# Mutations in a minibinder against a Vibrionaceae copper-binding protein

The target was a copper-binding protein from Vibrionaceae: MNLVSRYPLIVATLLSLSAPQAYAETQADTFRQLSAEDALEASHQWHHTGEASVKVYPDRIEASFADQSSATIPTGDQFLLSVAPYEDVTHGCTFHVPTGCQGEMVEKAMMVKITNAETQEVIQSGMVRTQKDGFIDFWLPKDHRYQFTFTYKGKTTSEVLSTDANSRTCITTMQLL

The starting design was a 71-residue minibinder: MTYVFETEAGTITITLDEDLNATVEADGDVTVYIMKDDDFVAVIVDYPEEDVDYHYLFDKDAKLVEIAENR

Computed backbone of the complex, before any changes:
Amino acid sequence: MNLVSRYPLIVATLLSLSAPQAYAETQADTFRQLSAEDALEASHQWHHTGEASVKVYPDRIEASFADQSSATIPTGDQFLLSVAPYEDVTHGCTFHVPTGCQGEMVEKAMMVKITNAETQEVIQSGMVRTQKDGFIDFWLPKDHRYQFTFTYKGKTTSEVLSTDANSRTCITTMQLL
Amino acid sequence: MTYVFETEAGTITITLDEDLNATVEADGDVTVYIMKDDDFVAVIVDYPEEDVDYHYLFDKDAKLVEIAENR
């Protein structure tokens, strides 16, 4: 007979598959999309702001951000030599920190000559300008030795810089004399 | 070739001959530095009393390629 009328339909729909909270892209997600060169350039906006910590190693850029996210960007076949020529005052530095390192000579035009120390090929010869952080950034092929010479108002400094896996990315040893 | 630059510190005149030898005439007390390479001539005119120096880069054809001012 009629059993249909006495069965309450209890549908417990536990679809708390609520719309996925789309994670807003983290600062690291945005940063990670950059090339190594663009990532370095972008890092200067956080110089002494506390918003990020960026460090450049021979083979990678590592970044950490205020939202606790982090990113690593491989440098590929290129090596960063960040160089801060100085007249009177310098600091110790091994791996460049574009968010923290500060050189003495801020926004100064000077002459540079870069040669491959093994072949004598001239890589670069001309005018460069130190950035607001006092550094000049040079992206060069890995696993070479380069002679760097800076000249500023009759003073000169010269050093052979290496781009191998054991090399510094931060050069604060070049005193103009 | 002769270049005339009007600056806050004074007038600077730079003459480059056929061999890229630079002659510099400038108002006031200046120190001039000239650096010649196979590819360029760089002329720096320093006004120590004004805390400014002017950089002029010329290519091997004596054409002005770049100007910079340091304070």

All structures and binding effects described here were computed, not measured.

1. The first variant combined A42L and N70Q. Binder A42, on strand 5, rested against target M111, while N70, on strand 7, lay against target K108 and A109 and hydrogen-bonded to the A109 backbone. Predicted binding weakened greatly relative to the starting design, which remained the lead. No reliable pose emerged. Leucine may have crowded M111, or the longer glutamine may have misplaced its amide.

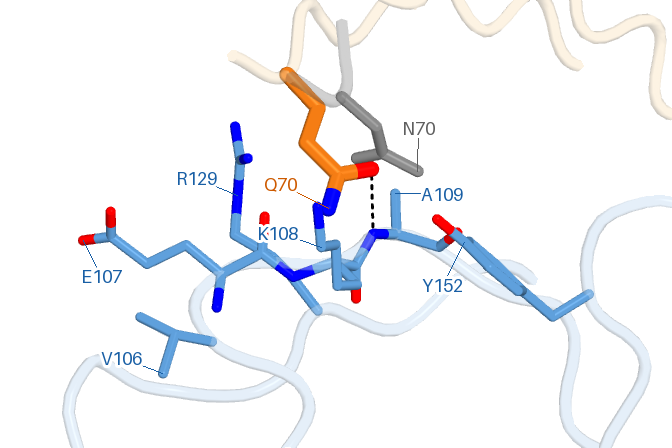
N70Q near target K108, A109 and R129, with the old side chain gray, the new one orange and target residues blue. Only one of the repeated predictions is pictured each time, with dashes for its possible hydrogen bonds; a bond that most other predictions lack is treated as absent in the text.

2. Next came M35L and H55Q. Binder M35, on strand 4, touched target M111 and T151, and H55, on strand 6, touched target A109 and M127. With these mutations, the binder was predicted to hold the target more firmly, and it became the current lead. L35 kept the same partners, while Q55 gave up M127 and hydrogen-bonded to the A109 backbone. Elsewhere, binder D37 reached target K113, binder L57 reached target M111, and binder I44 left target K153. The new hydrogen bond or the less flexible leucine could explain the gain.

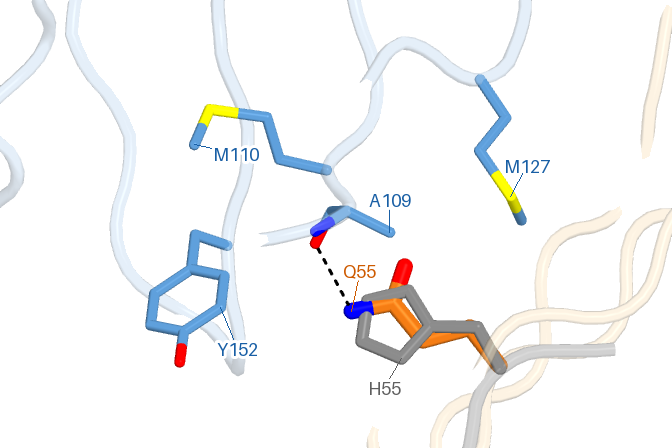
H55Q beside target A109, M110, M127 and Y152.

3. E69Q and R71Y altered the binder's C-terminal end, where the old residues made backbone hydrogen bonds to target R129 and K108, respectively. The predicted effect on binding was negative. Both bonds survived, as backbone interactions often do, so the contacts did not explain the loss.

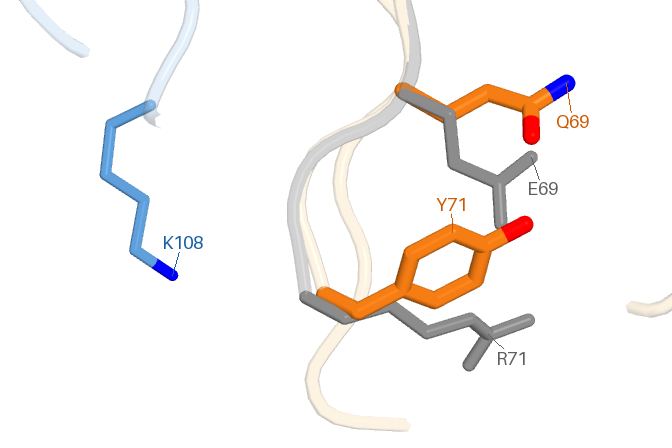
E69Q and R71Y beside target K108.

4. F40Y and A42Y put tyrosines on binder strand 5, where both old residues touched target M111 and F40 also met target S125. Computed binding weakened relative to the current lead. Y40 lost S125, Y42 extended to target M127, and binder L35 and D37 lost their packing on target M111 and K113. The added bulk may have pushed these neighbours away.

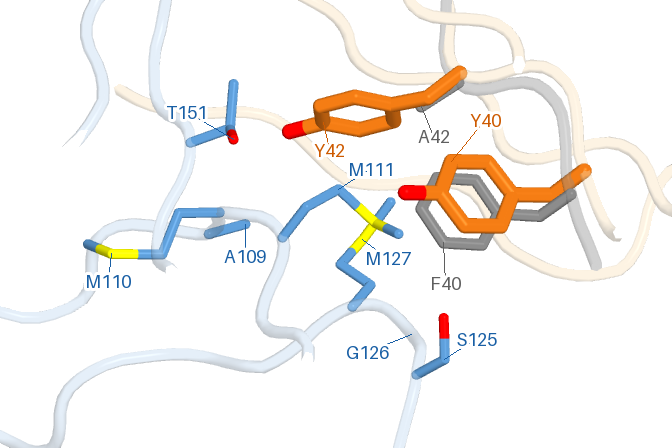
A42Y and F40Y near target M111, S125 and M127.

5. L57A was paired with N70Q. Binder L57, on strand 6, covered target M111 and M127, and N70 by now hydrogen-bonded to target R129 as well as the A109 backbone. This variant was expected to hold the target far less firmly. It could not be placed with confidence, perhaps because alanine gave up hydrophobic contact, glutamine disturbed the hydrogen bonds, or both.

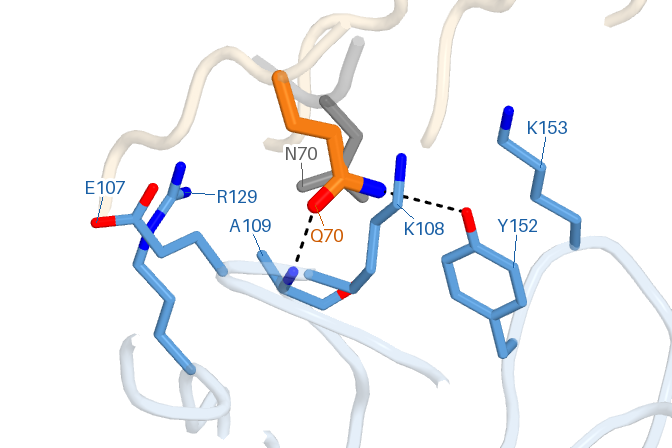
N70Q among target K108, A109, R129 and Y152.

6. Y33Q and N70L replaced a ring on binder strand 4 that lay against target K153 and G154, and the amide bonded to target A109 and R129. The modelled effect on binding was strongly negative, with no dependable pose. Leucine cannot form side-chain hydrogen bonds and glutamine lacks a broad ring face, so either could have been responsible.

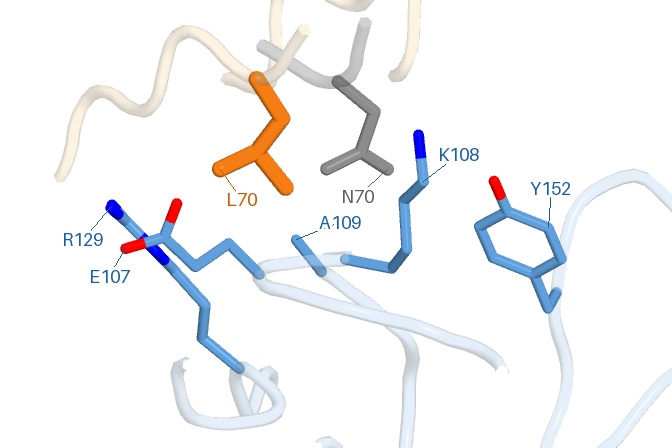
N70L near target K108, A109 and R129.

7. D53E and N70Q each added a methylene. Binder D53, on strand 6, formed a salt bridge with target K153, and N70 bonded to target A109 and R129. Predicted binding fell far below that of the current lead, and the pose was uncertain. Since both functional groups were conserved, reach probably mattered. N70Q was a recurring suspect, though it had not been tested alone.

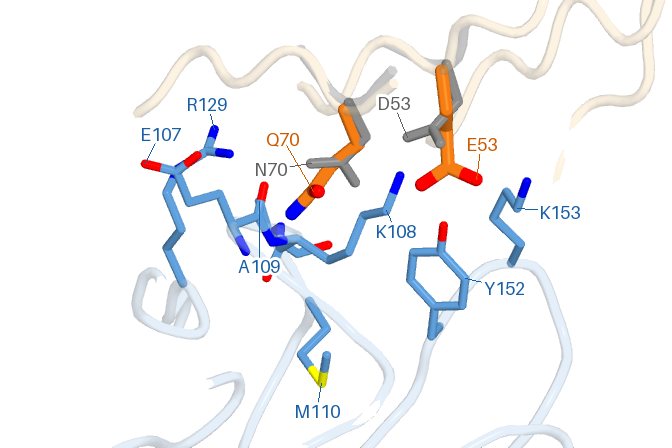
N70Q and D53E laid onto the earlier design's pose, near target A109, R129 and K153.

8. F40Y and L57Y changed the binder's hydrophobic centre, where F40 touched target M111 and S125, and L57 touched target M111 and M127. With both tyrosines, the binder was predicted to grip much less firmly. Y40 moved to M127 and Y57 to target A109 and R129. Binder A68 lost M127, and binder E69 lost its backbone bond to R129. The larger, more polar side chains apparently fitted poorly over the methionines.

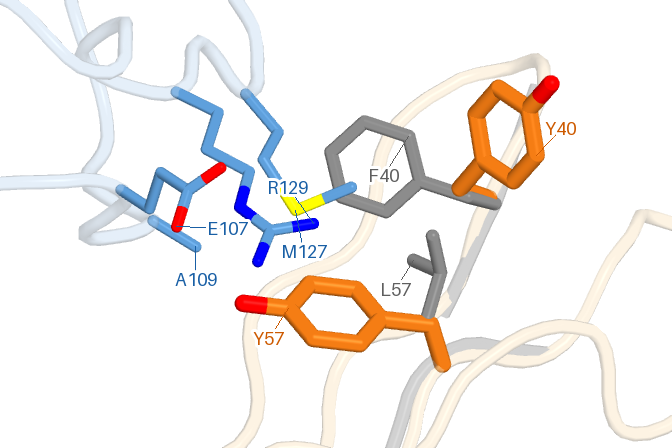
L57Y and F40Y near target A109, M127 and R129, with the old binder laid onto the new pose.

9. D53Q and L57A neutralised a binder carboxylate paired with target K153 and shortened the leucine over target M111 and M127. The computed effect on binding was strongly negative. No convincing complex was found, so loss of charge pairing and loss of packing both remained plausible causes.

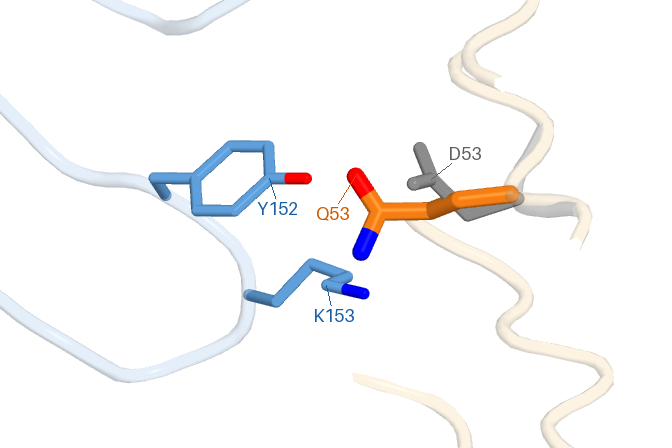
D53Q laid onto the earlier design's pose, beside target Y152 and K153.

10. Y33F and E66M came next. Binder Y33 lay against target K153 and G154, and E66, on strand 7, against target M127. Predicted binding weakened relative to the current lead. Both new residues kept those partners, while binder I44 regained K153 and binder D37 stopped packing on target K113. These small shifts offered no clear explanation.

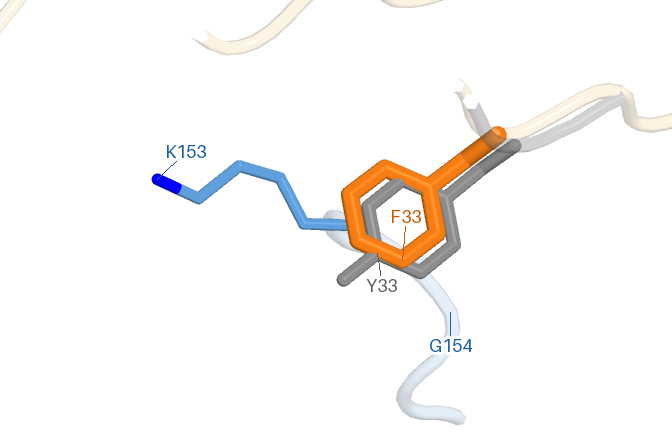
Y33F beside target K153 and G154.

11. D37M replaced an aspartate on binder strand 4 that was salt-bridged to target K113, and A42V enlarged the alanine against target M111. With this pair, the modelled binder held the target less firmly. M37 still touched K113 but could not pair with its charge. V42 stayed on M111, binder L57 came off it, and binder I44 regained target K153. The lost salt bridge or crowding by valine could account for the decline.

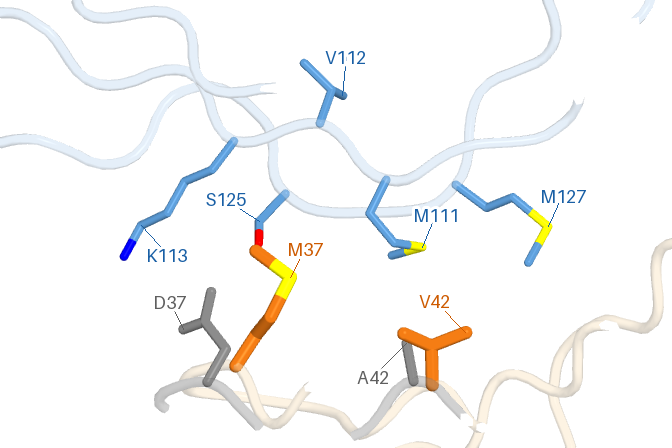
D37M and A42V near target M111, K113 and S125.

12. F40L and D46E both lay on binder strand 5, where F40 covered target M111 and S125 and D46 formed a salt bridge with target K153. The predicted effect on binding was strongly negative. Those contacts all persisted, although binder D37 no longer packed on target K113. Leucine may have filled the space less well than the ring, but the size of the loss was unexplained.

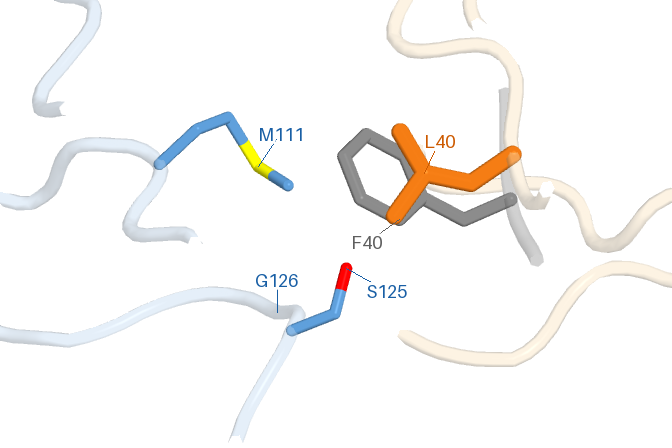
F40L beside target M111, S125 and G126.

13. N70M and R71W made the binder's tip hydrophobic. N70 had bonded to target A109 and R129, and R71 had made a backbone hydrogen bond to target K108. Computed binding weakened sharply relative to the current lead. M70 only grazed R129, W71 found no stable partner, and the binder shifted, moving its L35 from target T151 toward A109 and M110. Together with the earlier N70 variants, this suggested that the asparagine helped hold the binder in register.

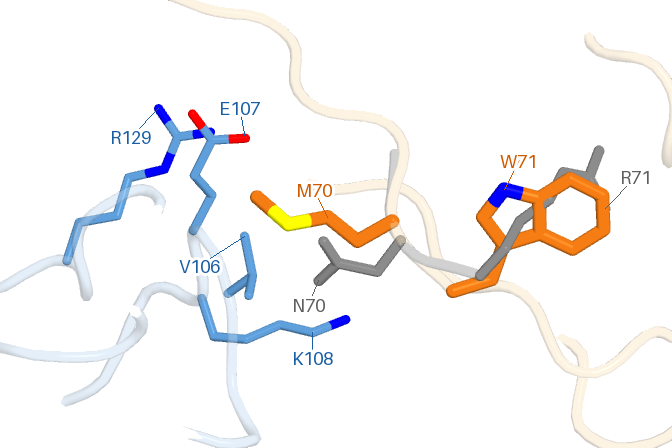
N70M and R71W near target K108 and R129, with the old binder laid onto the new pose.

14. K60L changed a binder loop residue with no lasting target contact, and E66A trimmed the glutamate against target M127. With these mutations, the binder was predicted to hold on more firmly, and it became the current lead. L60 made no stable contact either, and A66 still touched M127. Binder D39 gained a salt bridge to target K113 and a hydrogen bond to target S125. A small, uncharged residue may have suited M127 better than glutamate or methionine, though an indirect contribution from L60 remained possible.

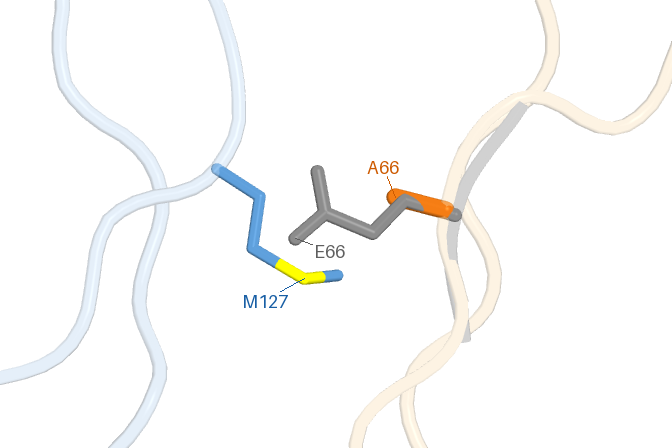
E66A beside target M127.

15. L20N, on binder strand 3, and K63N, in a loop, replaced residues that did not steadily touch the target. The predicted effect on binding was about neutral, and neither mutation was kept. The asparagines did not engage the target either, which probably explained the result.

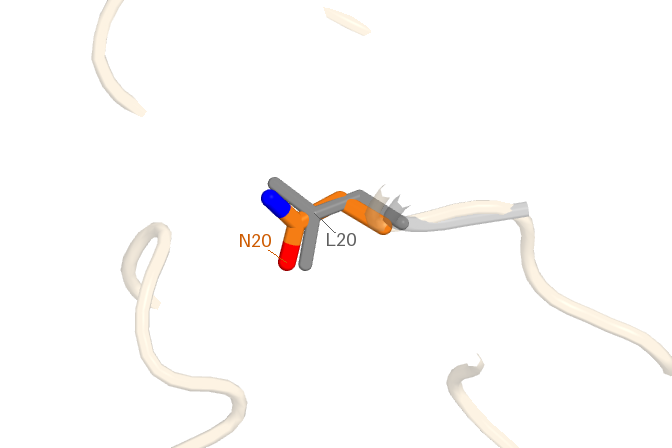
L20N, with no target residue close enough to be drawn.

16. D39L replaced the binder loop aspartate that engaged target K113 and S125, and A68F enlarged a strand 7 alanine against target M127. Modelled binding weakened greatly relative to the current lead, leaving no trustworthy pose. Leucine could not supply the polar interactions, and phenylalanine may have been too bulky beside M127.

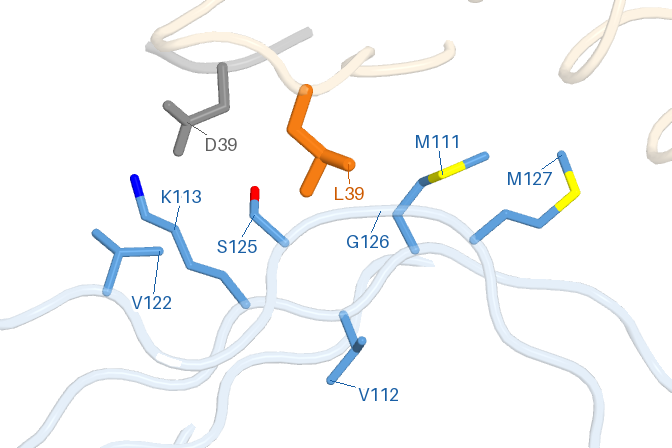
D39L laid onto the earlier design's pose, near target K113, V122 and S125.

17. I44T was combined with K63N. Binder I44, on strand 5, was again resting against target K153, while K63 had no persistent target partner. This variant was predicted to hold the target more firmly and became the current lead. T44 only brushed K153, N63 stayed uninvolved, and binder D53 still touched K153 but lost its salt bridge. Because K63N had been part of a neutral pair, I44T was the likelier cause. A smaller polar residue may have suited the lysine's surroundings, but the contacts did not explain the gain.

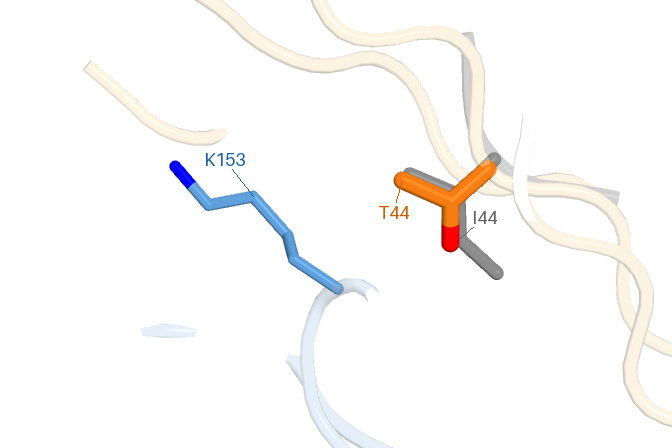
I44T beside target K153.

The best design carried M35L, I44T, H55Q, K60L, K63N and E66A, and was predicted to bind far better than the start, with a confidently modelled interface. Its sequence was: MTYVFETEAGTITITLDEDLNATVEADGDVTVYILKDDDFVAVTVDYPEEDVDYQYLFDLDANLVAIAENR

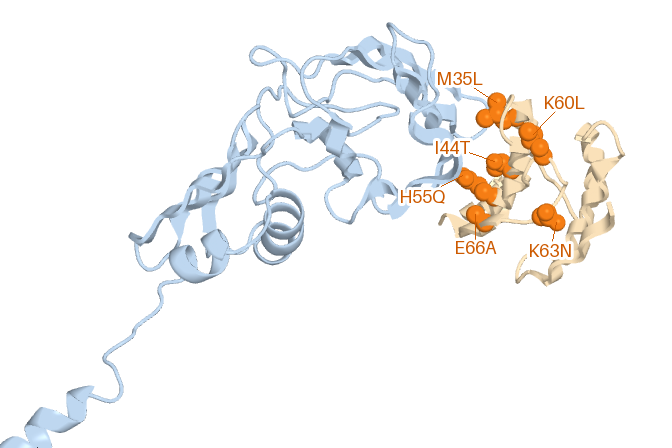
The final complex, with the target pale blue, the binder pale orange and side chains that differ from the start as orange spheres.

The predictions favored a closely fitted hydrophobic centre over target M111 and M127, with binder L35, F40 and L57 supplying the bulk and alanines at 42, 66 and 68. Around it, they favored acidic binder residues facing target lysines, with D37 and D39 near K113 and S125, and D46 and D53 near K153. Binder Y33 also lay against K153, with a small threonine at 44 nearby. The amides of binder Q55 and N70 hydrogen-bonded to the target's A109 backbone.

Because mutations came in pairs, these individual preferences remained inferences. The predictions argued against variants that enlarged the central alanines, exchanged binder Y33, F40 or L57, or neutralised or lengthened the interface aspartates. Most consistently, they favored keeping binder N70, since every variant that replaced it was predicted to bind far worse.